# Substitutions in a nanobody designed against NapD

The target was the chaperone NapD from Gammaproteobacteria.

Target sequence: MSIAGVLVHTRPERIDAVRTQLTQLPGVEIHAVTPEGKLVVTVEEDDERMTGETVMHMYDIDGVLSAAMIYHHFENDAAEQEASL

Starting nanobody, numbered sequentially: EVQLLESGGGLVQPGGSLRLSCAASGRTSSLHAVGWFRQAPGKGREFVATILARVPFTYYGDSVKGRFTISRDNSKNTAYLQMNSLRAEDTAVYYCAALVKRDVYVDDQETYDYWGQGTQVTVSS

This is the structural model for those sequences.
Amino acid sequence: MSIAGVLVHTRPERIDAVRTQLTQLPGVEIHAVTPEGKLVVTVEEDDERMTGETVMHMYDIDGVLSAAMIYHHFENDAAEQEASL
Amino acid sequence: EVQLLESGGGLVQPGGSLRLSCAASGRTSSLHAVGWFRQAPGKGREFVATILARVPFTYYGDSVKGRFTISRDNSKNTAYLQMNSLRAEDTAVYYCAALVKRDVYVDDQETYDYWGQGTQVTVSS
């Protein structure tokens, strides 16, 4: 199980359309939105390769200017204690 | 329920610095973000900064970007607002706020579920 935090930047007028398309991708949840078009999302998939593929698909969404991984957490890794609490 | 307690406010000269603290207690595991808002005399409440609890993401209002830094210490359930290069227009009551909802605009005061009582910051020579 792999979870990555991704910062998606979109044009402000495209925020709602991008939010809709992001939630259709496997394992994606939106956590926060800013008025300038920053979307903080997480991608949770079975492994790191699938997580990477999903992140790459974000670049193809119309209105997305950039998508950058800013955090990742592996479930079979001791980093779980860092994410709890 | 979550309770928020601000501290660190006071009187400071222009160009000076202050650090505000927001200690959270209660069911803090439900918190998604902690933010700061401020209200100057005769004005509405203005967004200052927010920090997410579980993802390394911060966001700042335009009027404080570059001068203020928000941070957190999860072991103490406390968020901090470091305010540098203070100006007279920074004079306000500063409120800590906490957000449990996801997929919301983090600069919108209406999305924040819990609020502190406020701490006064006065910038005067």
């Amino acid at each position: 199980m792999s979870i990555a935090g991704v910062l998606v930047h979109t044009r402000p007028e495209r925020i709602d359309a991008v939010r809709t398309q992001l939630t259709q991708l496997p394992g994606v949840e939106i956590h926060a939105v800013t008025p300038e078009g920053k979307l903080v999302v997480t991608v949770e998939e079975d492994d790191e390769r699938m997580t990477g593929e999903t992140v790459m698909h974000m670049y193809d969404i119309d209105g997305v200017l950039s998508a950058a991984m800013i955090y990742h957490h592996f479930e079979n890794d001791a980093a779980e204690q860092e994410a709890s609490l | 329920e979550v309770q928020l307690l601000e501290s660190g406010g006071g009187l400071v000269q222009p160009g000076g610095s202050l650090r505000l603290s927001c200690a959270a207690s209660g069911r803090t595991s439900s918190l998604h973000a902690v933010g700061w808002f401020r209200q100057a005399p005769g004005k509405g409440r203005e967004f200052v900064a927010t920090i997410l609890a579980r993802v390394p993401f911060t966001y700042y209002g335009d009027s404080v970007k570059g001068r203020f830094t928000i941070s957190r210490d999860n072991s103490k359930n406390t968020a901090y607002l470091q305010m540098n290069s203070l100006r007279a227009e920074d004079t306000a009551v500063y409120y800590c706020a906490a957000l449990v909802k996801r997929d919301v605009y983090v600069d919108d005061q209406e999305t924040y579920d819990y609020w502190g009582q406020g701490t006064q910051v006065t910038v005067s020579s």

All structures and binding effects reported here were computed rather than measured.

## 1. Y59H

The model predicted unaltered binding for Y59H in CDR2. Tyrosine had lain against target T34, P35 and E36, whereas the smaller histidine reached only T34. The other contacts apparently contributed little, and the starting design remained the running best.

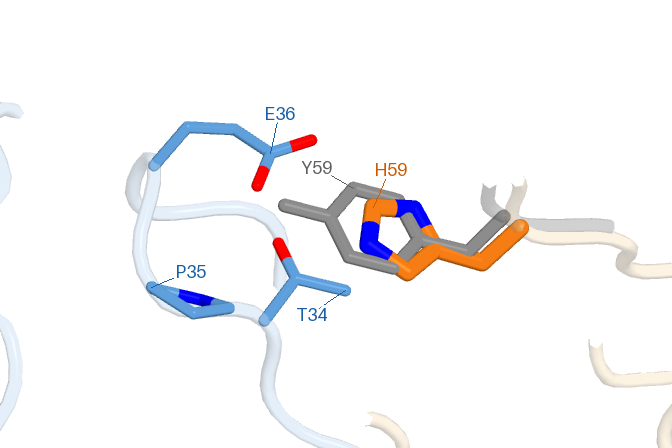
Y59H beside target T34, P35 and E36, with the old side chain gray, the new one orange and target residues blue. Dashes in these pictures mark polar contacts in a single prediction; the discussion ignores those that don't recur across predictions.

## 2. Y59R/D107E

Y59R/D107E gave a looser predicted binder than the running best. Arginine formed a salt bridge with target E36 but approached the positive K38, while the CDR3 glutamate brought negative charge near E36. Binder F57 also lost target L7 and T34. Repulsion and lost packing may have outweighed the new bridge.

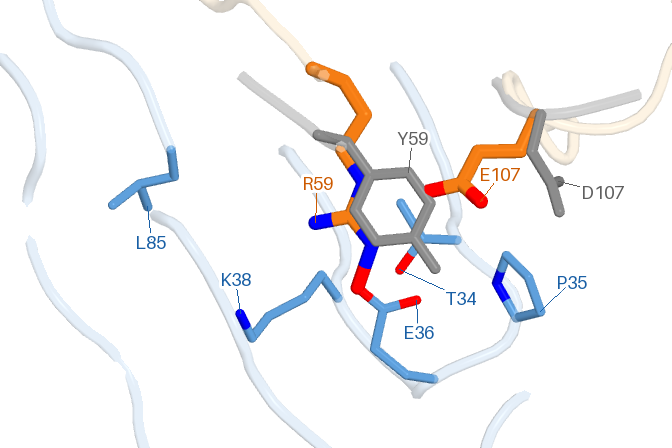
Y59R/D107E with target T34, P35, E36 and K38.

## 3. D103Q

The computed outcome of D103Q in CDR3 was a loss of binding. Aspartate had formed a salt bridge with target R19, while its backbone hydrogen-bonded to R19, I30 and H31. The longer, neutral glutamine could not be placed reliably, so the cause was uncertain.

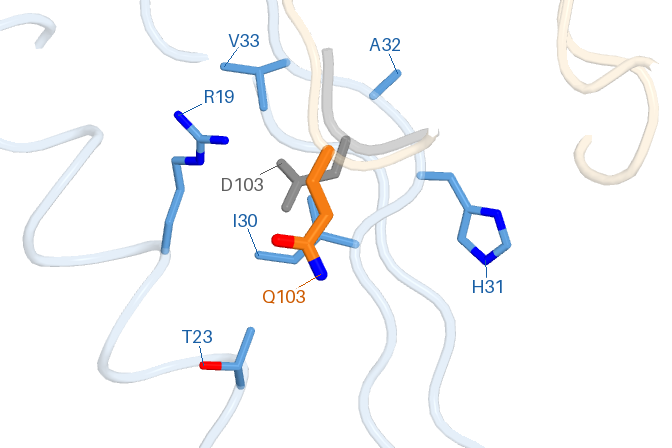
D103Q with target R19, I30 and H31.

## 4. V106I/D107N

Modelling of V106I/D107N indicated improved binding. Isoleucine kept valine's contact with target A32 and backbone hydrogen bond to V33, and also reached T34. Asparagine stayed against target P35 while removing a negative charge near E36. Either change could have helped, and both were carried forward.

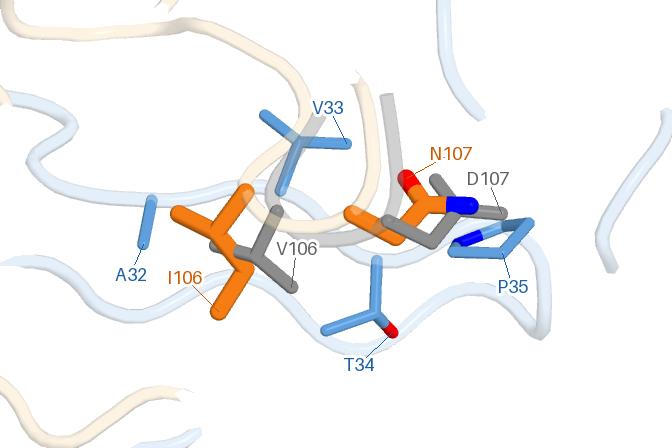
V106I/D107N with target A32, V33, T34 and P35.

## 5. Y105W

With Y105W in CDR3, the candidate was predicted to bind more loosely than the running best. Tryptophan retained tyrosine's contacts with target V33, T34 and P35 and added I15. The contacts did not explain the loss, although the larger ring may have fitted less comfortably.

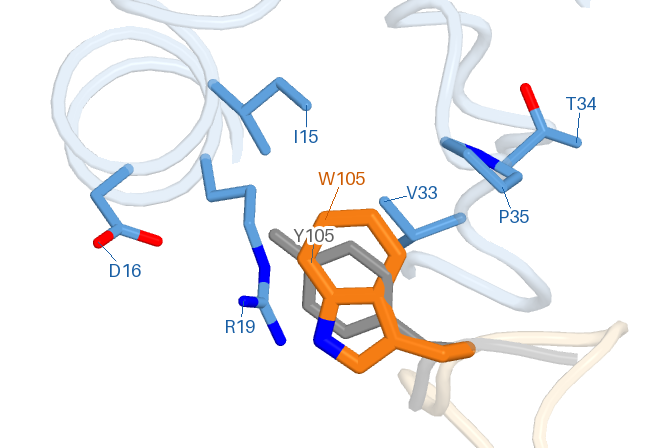
Y105W with target I15, V33, T34 and P35.

## 6. R102N/Y105I

The predicted effect of R102N/Y105I was weaker engagement. Asparagine replaced the salt bridge to target E29 with hydrogen bonds to E29 and the I30 backbone, and isoleucine lost target T34. Nearby contacts shifted, and binder D103 lost its backbone hydrogen bond to target R19. Removing either the charge or the ring could have been responsible.

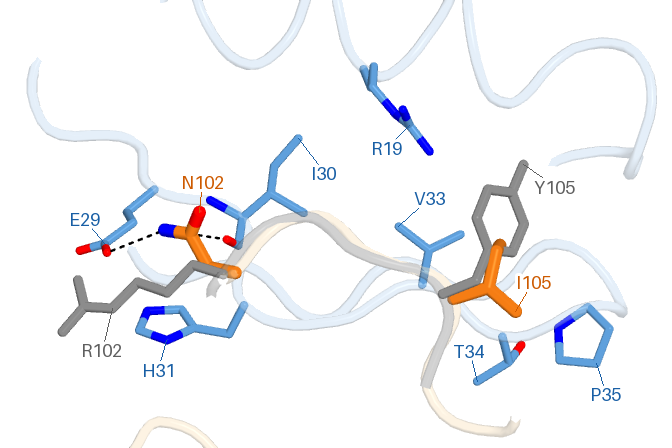
R102N/Y105I with target R19, E29, I30, T34 and P35.

## 7. R54F/P56S

Model output for R54F/P56S in CDR2 showed essentially unchanged binding. Arginine had only grazed target Y71, and phenylalanine merely brushed A83 and S84. Serine gave up proline's contact with target Y71. Both positions appeared peripheral, and neither substitution was kept.

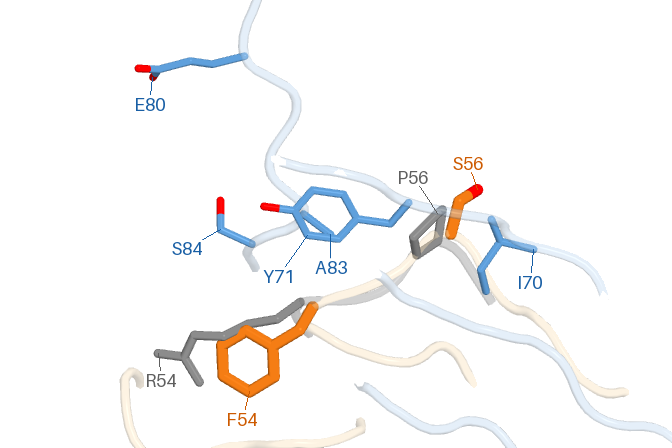
R54F/P56S with target Y71, A83 and S84.

## 8. L52M/I106P

The L52M/I106P candidate was a looser binder in the model. Methionine preserved leucine's contacts with target A32 and V40. Proline, which has no amide hydrogen, lost the backbone hydrogen bond to target V33 and the contact with T34, and binder V55 lost target I70. Proline was the likelier cause, although it was not tested alone.

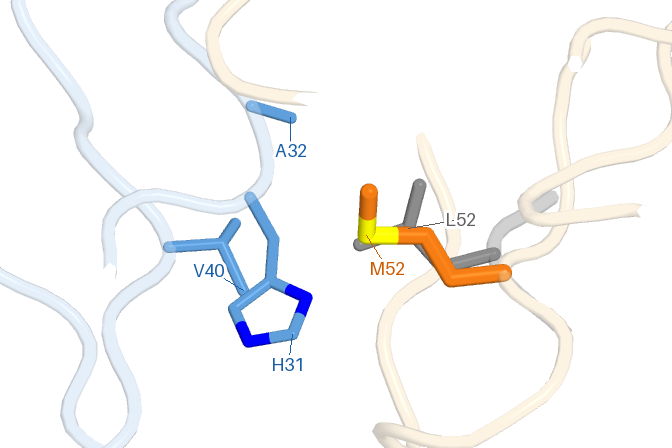
L52M with target H31, A32 and V40.

## 9. R102K/Y105F

For R102K/Y105F, the computed outcome was no appreciable change in binding. Lysine maintained the salt bridge to target E29 and the contact with H31. Phenylalanine covered target V33, T34 and P35 as tyrosine had, and also touched I15. The pair was not retained.

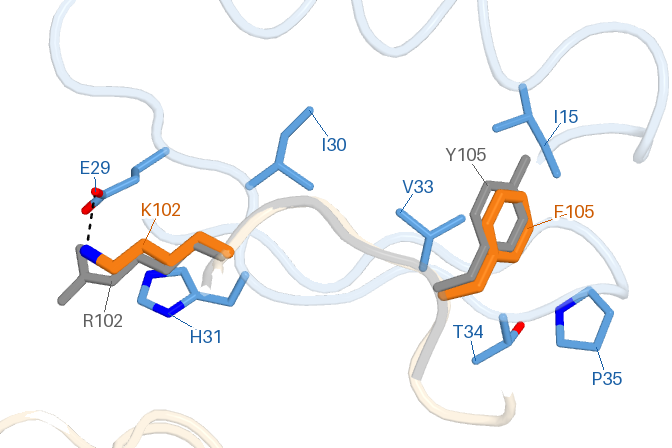
R102K/Y105F with target I15, E29, H31, V33, T34 and P35.

## 10. R102K

The model predicted improved binding for R102K alone. Lysine made the same contacts as arginine with target E29 and H31, including the salt bridge, so these did not account for the gain. Comparison with candidate 9 suggested that Y105F had offset the benefit. R102K joined the running best.

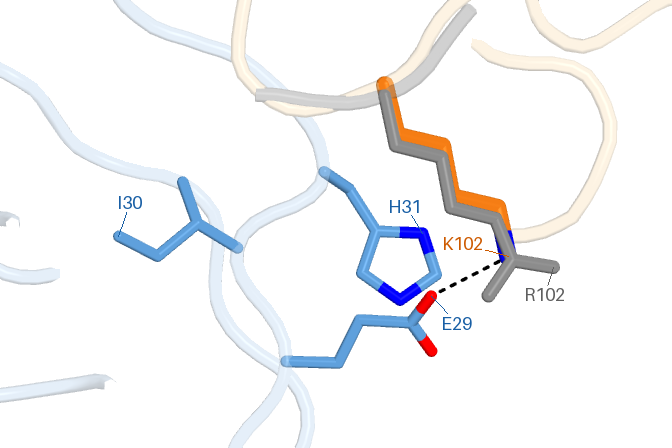
R102K with target E29, I30 and H31.

## 11. H32N

H32N, in the binder's CDR1, produced a tighter predicted binder than the running best. Asparagine kept the hydrogen bond to the backbone of target H31 but no longer pressed against that residue. A smaller side chain may have made the bond with less crowding. The substitution was carried forward.

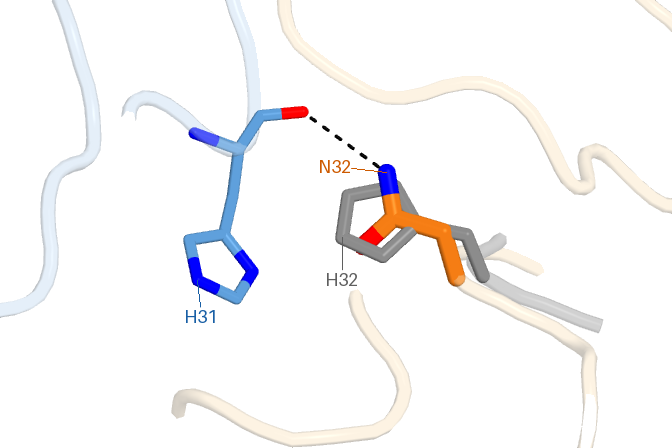
Binder H32N with target H31.

## 12. L52S

The modelled outcome of L52S in CDR2 was a loss of binding. Leucine had covered target A32 and V40, whereas serine made no persistent contact. Binder V55 also lost target V40, although binder R54 gained H31. The small polar side chain probably left this hydrophobic patch poorly covered.

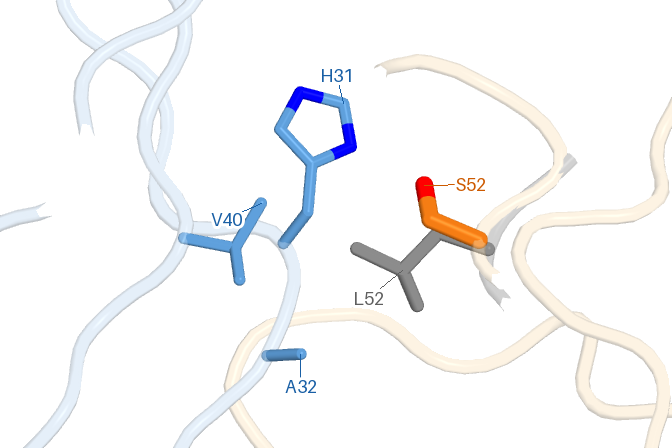
L52S with target H31, A32 and V40.

## 13. V55L/D103N

Predictions for V55L/D103N showed improved binding. Leucine exchanged valine's contacts with target V40 and I70 for H31, T42 and Y71. Asparagine, close to aspartate in shape, replaced the salt bridge to target R19 with a hydrogen bond and preserved the backbone bonds. A charge at 103 thus appeared dispensable. The two effects were not separated, and both substitutions entered the running best.

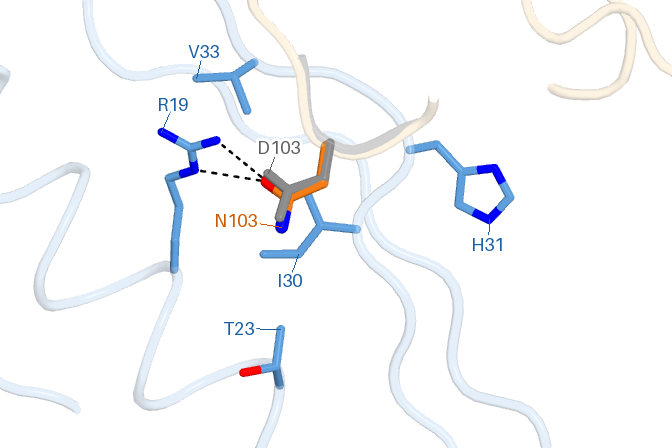
D103N with target R19, I30 and H31.

## 14. N103W/V104T

N103W/V104T was predicted to bind far more loosely than the running best. Tryptophan rested against target R19 but lost the hydrogen bonds to it and to the H31 backbone. Threonine kept valine's backbone bond to target V33. Disruption by the bulky ring was therefore the more plausible explanation.

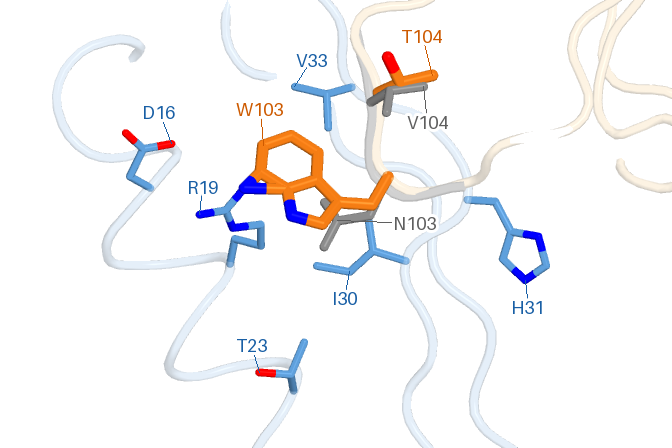
N103W/V104T with target R19, I30, H31 and V33.

## 15. L55F/I106E

The computed result of L55F/I106E was a large loss of binding. Phenylalanine traded target Y71 for V40. Glutamate kept the backbone bond to target V33 but lost T34 and placed a charge against the nonpolar A32. Binder K102 also lost its packing against target E29, while binder F57 gained K38. Partial burial of the charge may have been costly, but neither substitution was isolated.

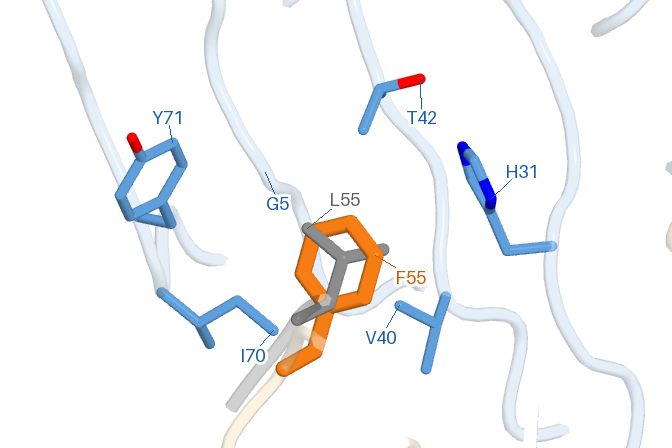
L55F with target H31, V40, T42 and Y71.

## 16. N103L

Modelling of N103L indicated severely impaired binding. Leucine still touched target I30, and its backbone still bonded to R19. However, the side-chain hydrogen bond to R19 and the backbone pairing with I30 and H31 disappeared. Together with the other variants at 103, this suggested that a short polar side chain held the loop in place.

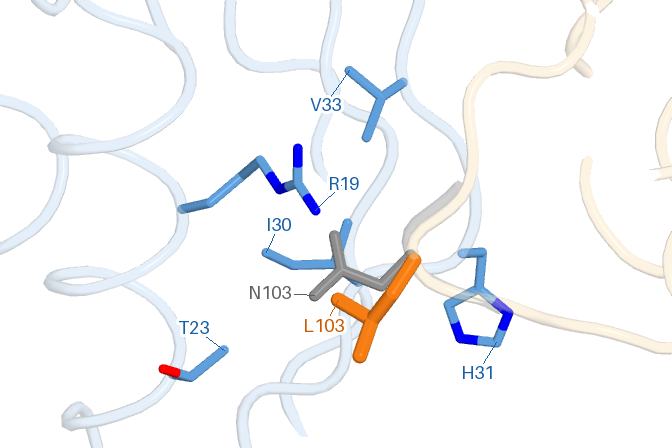
N103L with target R19, I30 and H31.

## 17. L55Y/K102Y

L55Y/K102Y yielded a looser predicted binder than the running best. Tyrosine at 55 retained target H31 and T42 but lost Y71. Tyrosine at 102 still touched target E29 and H31 but could not form the salt bridge, and binder N103 lost its backbone bond to H31. Either substitution could have contributed.

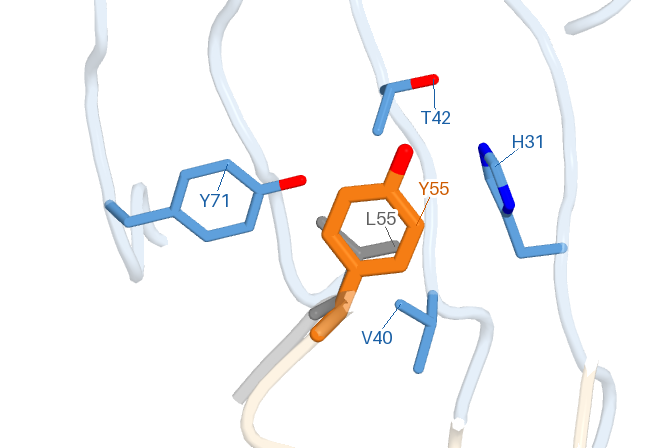
L55Y with target H31, T42 and Y71.

## Final design and interface preferences

The best design overall was candidate 13, carrying H32N/V55L/R102K/D103N/V106I/D107N. It was predicted to bind far better than the starting design, and its interface was modelled with confidence.

Final sequence: EVQLLESGGGLVQPGGSLRLSCAASGRTSSLNAVGWFRQAPGKGREFVATILARLPFTYYGDSVKGRFTISRDNSKNTAYLQMNSLRAEDTAVYYCAALVKKNVYINDQETYDYWGQGTQVTVSS

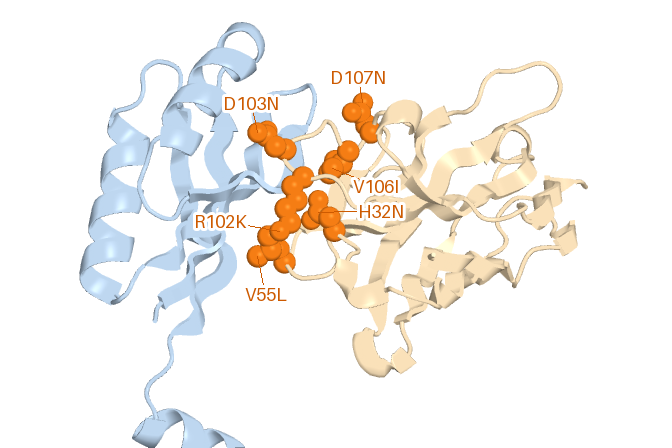
The final complex, with the target pale blue, the binder pale orange and side chains that differ from the start as orange spheres.

The predictions favored a CDR3 whose backbone paired with the target strand from I30 to V33 through binder positions 103, 104 and 106. Along this loop, they favored lysine at 102 opposite target E29, asparagine or aspartate at 103 beside target R19, and tyrosine at 105 over target V33 to P35. Isoleucine at 106, covering target A32 and T34, was favored together with neutral asparagine at 107.

Outside CDR3, the preferred binder had a small hydrogen-bonding asparagine at 32 facing the target H31 backbone. It also had hydrophobic CDR2 side chains: leucine at 52 over target A32 and V40, and leucine at 55 against target H31, T42 and Y71. Binder F57, never varied, covered target L7, T34 and V40. Binder positions 54, 56 and 59 appeared more tolerant.

The predictions argued against longer or nonpolar side chains at binder position 103, serine at 52 and tryptophan at 105. On evidence from paired substitutions only, they also disfavored an uncharged residue at 102, proline or glutamate at 106, aromatic rings at 55, and like charges near target E36 and K38.